The target is a DUF7660 domain-containing protein from Actinomycetes, possibly just one domain of the full protein.

Target sequence: MRQNNTSPAAAEAVATREDLARYVEALHAELISGAVWENDRLDRFLGALASWIKSSPGYYTNTGRPAPDDASWSFFANALGAATIYE

Its binding site is a largely hydrophobic surface of helices, bordered by loops and charged residues. The design facing it is a 64-residue minibinder.

Starting sequence: MSEEEIIEKARKLVGPLTPEEREAYEEAARAIVRMAKKGGKFSDDDIILFIVLLVILILIPLNQ

Co-folded model of the target and the binder:
């Protein structure tokens, strides 16, 4: 159900605040269009977001990339996309 | 601003939350603030706005 504009590749392309805002809008539109997210309630989404950020070094290692030392706009985009399903 | 000041300022802007939402908010906001502050690339206002936007924009229609 994930579209091209909300894919992991799209999240990686986020480089600016405006790119992040568009990514957030794309996630919202995906949900509104009837996508089934595991974490489709605010408390579950926020909990998943927190958990993903705390565990993010493992995500980058599993995808063959070094874990970032600090945040970037693409980091937060990845976190938001992951929070839709992460547990 | 301190981590706690940012979290509380953004929480006031997002409006009332249930106890479960508030607990999850605290965890998520704290994780965001800590990560955003590591490089010094994000102003406190940017962090607050990001938190408010994600809470309000992504899931507001489902909670209405």
């Amino acid at each position: 159900m994930r579209q091209n504009n909300t894919s992991p590749a799209a999240a990686e392309a986020v480089a600016t605040r405006e790119d992040l805002a568009r990514y957030v809008e794309a996630l919202h539109a995906e949900l509104i269009s009837g996508a089934v997210w595991e974490n489709d309630r605010l408390d579950r989404f926020l909990g998943a977001l927190a958990s993903w950020i705390k565990s993010s070094p493992g995500y980058y290692t599993n995808t063959g990339r070094p874990a970032p030392d600090d945040a970037s706009w693409s980091f937060f985009a990845n976190a938001l996309g992951a929070a839709t399903i992460y547990e | 601003m301190s981590e706690e000041e940012i979290i509380e300022k953004a929480r006031k802007l997002v409006g009332p939350l249930t106890p479960e939402e508030r607990e999850a908010y605290e965890e998520a906001a704290r994780a965001i603030v800590r990560m955003a502050k590591k490089g010094g690339k994000f102003s406190d206002d940017d962090i607050i706005l990001f938190i408010v936007l994600l809470v309000i924009l992504i899931l507001i229609p489902l909670n209405q």

All structures and effects described here come from computation, not measurement.

## Round 1: I32Y

Problem: What does I32Y do in the binder's second helix?

Solution: It is predicted to impair binding. Tyrosine keeps isoleucine's contact with target Phe76, but binder Phe50 loses target Phe76 and Leu80. The rigid ring may disturb neighbouring packing.

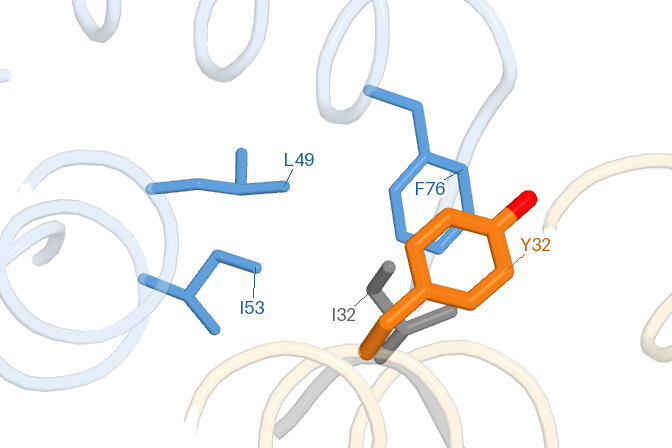
I32Y (old side chain gray, new orange) with target Leu49, Ile53 and Phe76 (blue). These views use one predicted model apiece and draw its polar contacts as dashes; only those that persist from model to model count as bonds in the text.

## Round 2: A24Y

Problem: How does A24Y, earlier in that helix, fare?

Solution: The predicted effect is negative. Both residues lie against target Asp43 and Leu46, so the extra bulk finds no new partner and may crowd the helices.

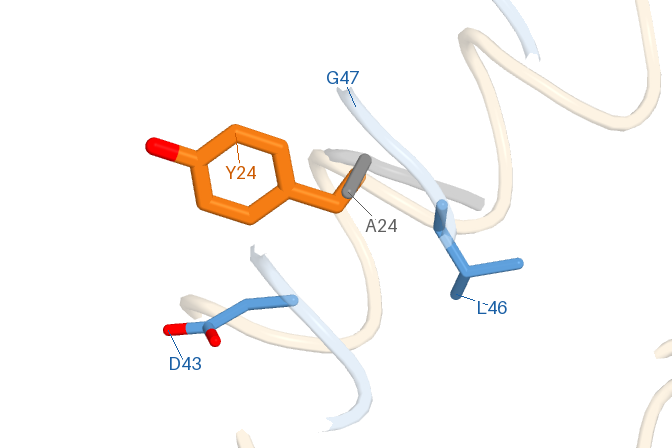
A24Y with target Asp43, Leu46 and Gly47.

## Round 3: F50V

Problem: What follows when F50V removes a ring from the binder's third helix?

Solution: Predicted binding is about the same. Valine keeps target Phe76 and trades Leu20 and Leu80 for Trp73, perhaps an even exchange. The starting design remains the current lead.

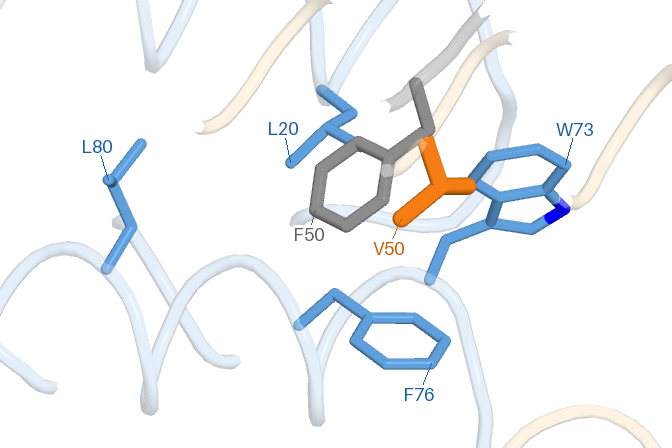
F50V with target Leu20, Trp73, Phe76 and Leu80.

## Round 4: L59K

Problem: L59K puts a charge at the end of the third helix. What happens?

Solution: It is predicted to improve binding and joins the current lead. Lysine keeps leucine's contact with target Leu42 but gives up Phe45, while binder Leu57 gains packing against target His28. Lysine may suit an edge position, where its charge can reach water.

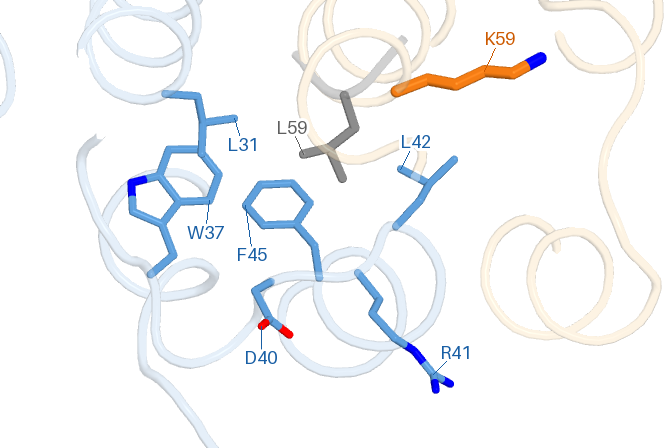
L59K with target Trp37, Asp40, Leu42 and Phe45.

## Round 5: F42L

Problem: What does F42L do in the loop between the binder's second and third helices?

Solution: It is expected to reduce affinity. Phenylalanine spans target Ala71, Ser72, Trp73 and Phe76, whereas leucine reaches only Trp73. The broad ring probably covers this aromatic patch better.

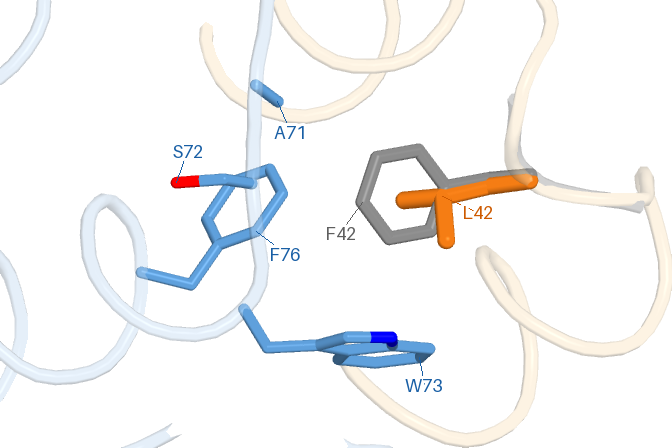
F42L with target Ala71, Ser72, Trp73 and Phe76.

## Round 6: V55Y

Problem: How does the third helix respond to V55Y?

Solution: The variant is a far poorer predicted binder. Valine grazes target Leu46, while tyrosine rests on target Leu42. The contacts alone don't explain the drop, though the large ring may fit badly.

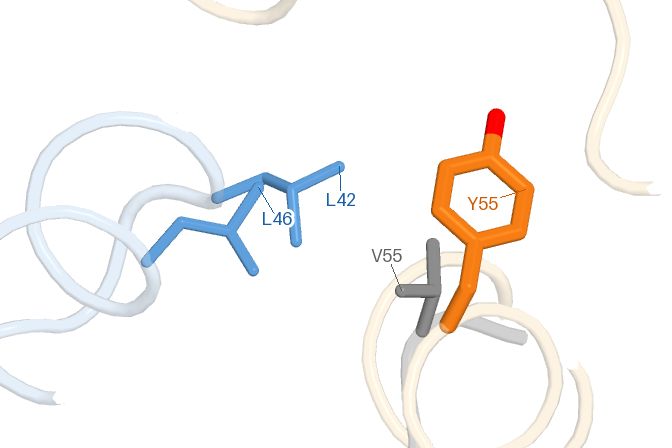
V55Y with target Leu42 and Leu46.

## Round 7: I32M

Problem: What about I32M, a flexible side chain in the second helix?

Solution: The predicted effect is neutral, so isoleucine stays. Methionine keeps target Phe76 and picks up Leu49, which binder Leu54 loses. It may adapt to the space more easily than tyrosine.

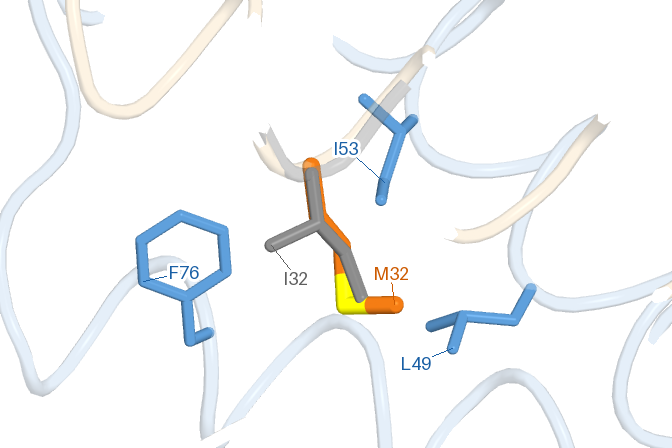
I32M with target Leu49, Ile53 and Phe76.

## Round 8: K41N

Problem: K41N removes a charge from the binder's loop. What is the effect?

Solution: Predicted binding holds steady, and lysine stays. Both residues only brush target Asp70 and Ala71, suggesting that little rests on this side chain.

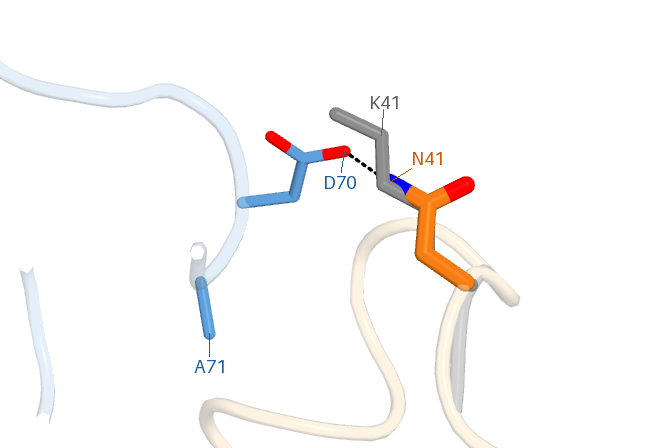
K41N with target Asp70 and Ala71.

## Round 9: M35F

Problem: What does M35F do late in the second helix?

Solution: It is expected to reduce affinity sharply. Methionine nestles among target Ile53, Ala71, Phe75 and Phe76. Phenylalanine exchanges Ile53 and Phe76 for the target's Asp69 and Asp70, probably poor company for a nonpolar ring.

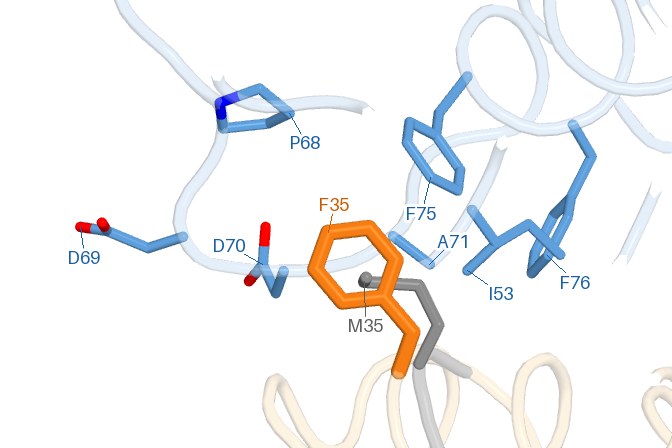
M35F with target Ile53, Asp69, Asp70, Ala71, Phe75 and Phe76.

## Round 10: A28W

Problem: How does A28W, midway along the second helix, fare?

Solution: The predicted effect is strongly negative. Alanine sits against target Leu46, where tryptophan may simply lack room. The variant cannot be placed reliably on the target, so its contacts are unknown.

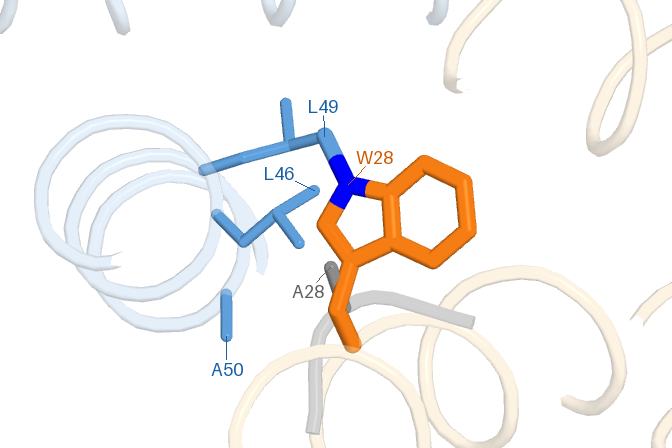
A28W with target Leu46, Leu49 and Ala50.

## Round 11: L53I

Problem: L53I moves a side-chain branch in the third helix. What follows?

Solution: Expected affinity is about level, and leucine stays. Leucine meets target Ala21 and Val24, while isoleucine only skims Val24, so close packing here seems dispensable.

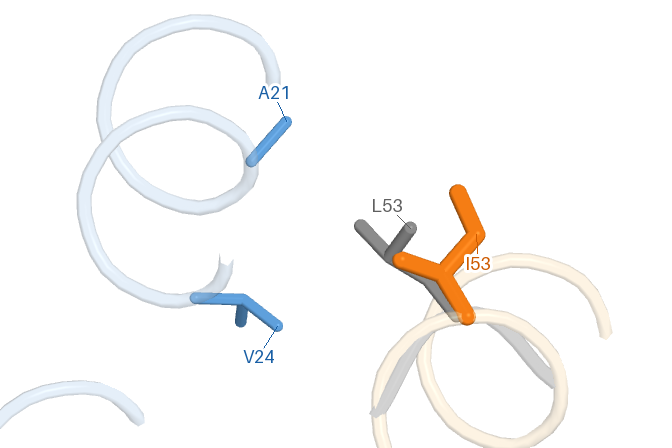
L53I with target Ala21 and Val24.

## Round 12: E27D

Problem: What happens when E27D shortens an acidic side chain in the second helix?

Solution: Predicted binding hardly moves, and glutamate stays. It lightly touches target Ala50, and aspartate is similarly loose against target Ala50 and Lys54. Either acid seems acceptable at this rim.

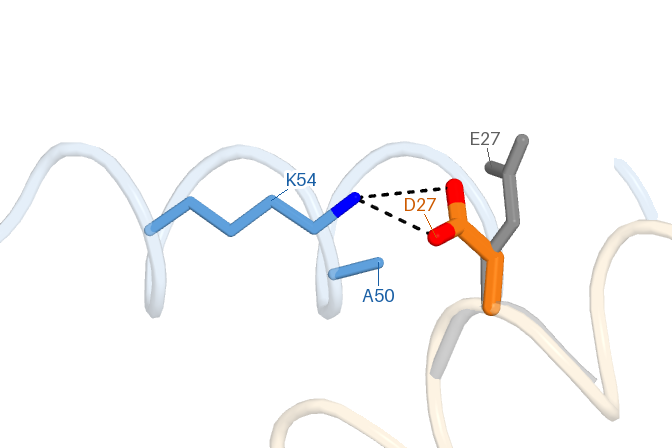
E27D with target Ala50 and Lys54.

## Round 13: Y25V

Problem: What does Y25V do in the same helix?

Solution: It is predicted to impair binding severely. Valine contacts target Leu46, which tyrosine only grazes, but binder Glu21 loses target Asp43, and binder Leu57 loses its backbone hydrogen bond to target His28. Tyrosine may brace the binder's own helices, supporting the interface indirectly.

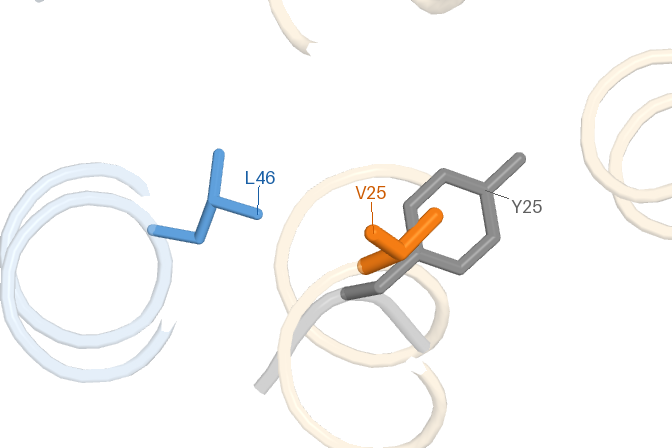
Y25V with target Leu46.

## Round 14: L54A

Problem: How does trimming a third-helix side chain with L54A turn out?

Solution: This is a better predicted binder and becomes the current lead. Leucine presses on target Leu49 and Leu80, while alanine only brushes these, Phe45 and Leu46. Elsewhere, some contacts lapse, binder Leu49 reaches target Arg17, and binder Glu27 forms a salt bridge with target Lys54. Less bulk may let the helix settle differently. The bridge also appears in poorer variants, so it is unlikely to be the whole explanation.

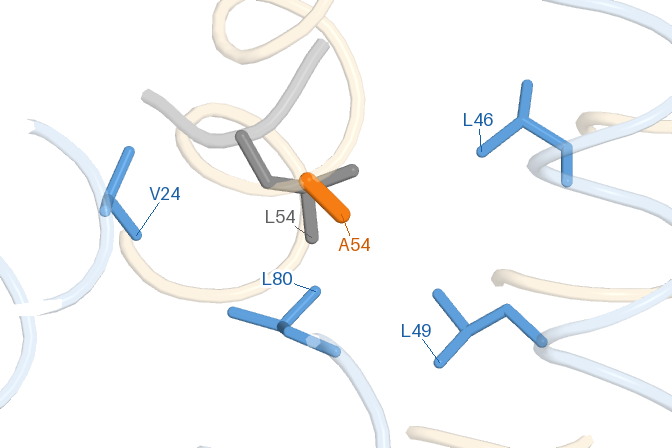
L54A with target Val24, Leu46, Leu49 and Leu80.

## Round 15: G39S

Problem: What does G39S do in the loop after the second helix?

Solution: Expected affinity is essentially unchanged, so glycine stays. Glycine barely reaches target Asp70. Serine lies against it and target Ala71, but binder Lys38 loses Asp70, possibly cancelling the gain.

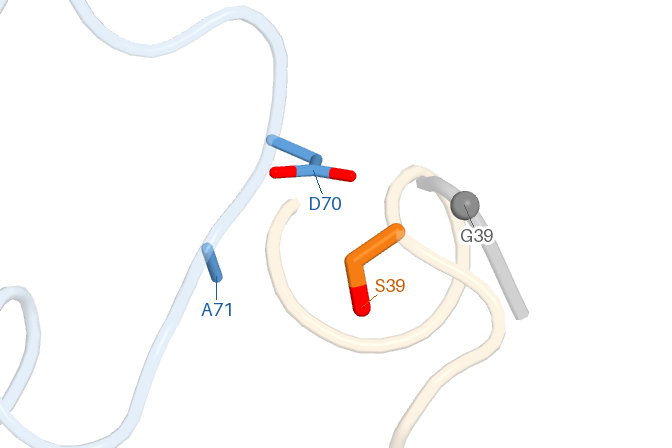
G39S with target Asp70 and Ala71.

## Round 16: F50I

Problem: How does F50I fare in the third helix?

Solution: It is expected to enhance affinity greatly and is kept. Isoleucine retains target Phe76 and swaps Leu20 and Leu80 for Trp73. Binder Arg34 and Met35 now reach target Tyr59, and Met35 regains target Phe76, although binder Lys38 and Lys41 let go of target Asp70.

Valine makes the same swap with no predicted gain. Isoleucine's extra carbon may fill the space better, but the design now also carries L59K+L54A, so context may matter too.

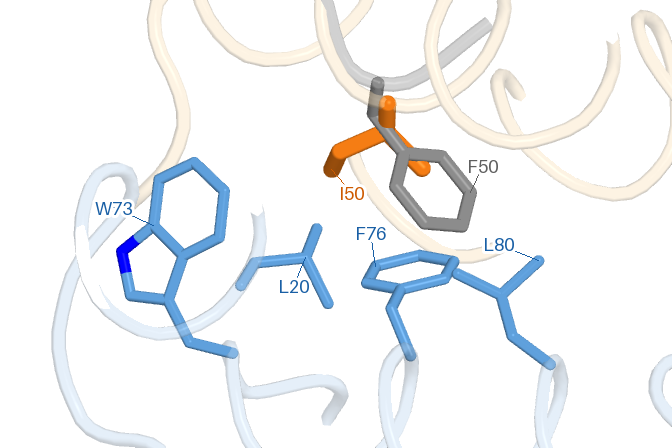
F50I with target Leu20, Trp73, Phe76 and Leu80.

## What the target wants

The best design overall carries L59K+L54A+F50I and is a far better predicted binder than the start.

Final sequence: MSEEEIIEKARKLVGPLTPEEREAYEEAARAIVRMAKKGGKFSDDDIILIIVLAVILIKIPLNQ

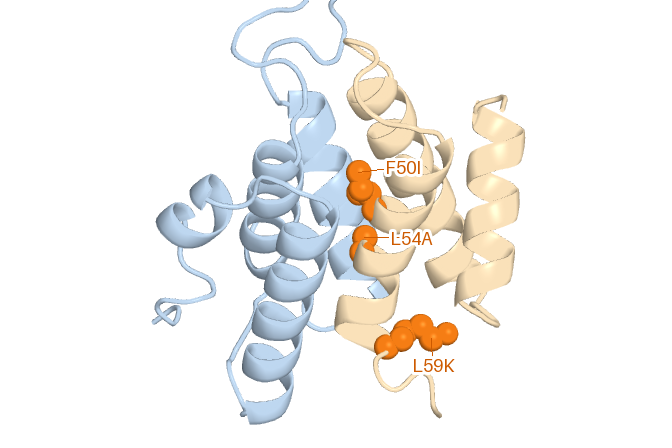
The final complex, with the target pale blue, the binder pale orange and the L59K+L54A+F50I side chains as orange spheres.

The predictions favor hydrophobic cover for the target's Trp73, Phe75 and Phe76 patch. On the binder, that means an aromatic Phe42, a flexible Met35, isoleucine or methionine at 32 and, in this background, Ile50. Near target Leu42, Leu46 and Leu49, they favor compact binder residues (Ala24, Ala28, Ala54 and Val55), with Lys59 at the edge.

In the final model, binder Leu57 and Ile58 also cover target Trp37 and Phe45, and binder Asp46 pairs with target Arg17, though no round tests these positions. Binder positions 27, 39, 41 and 53 tolerate the modest changes tried.

The predictions argue against introducing large rings at binder positions 24, 28, 32, 35 and 55, and against removing those of Phe42 and Tyr25, even though the latter has little direct contact with the target.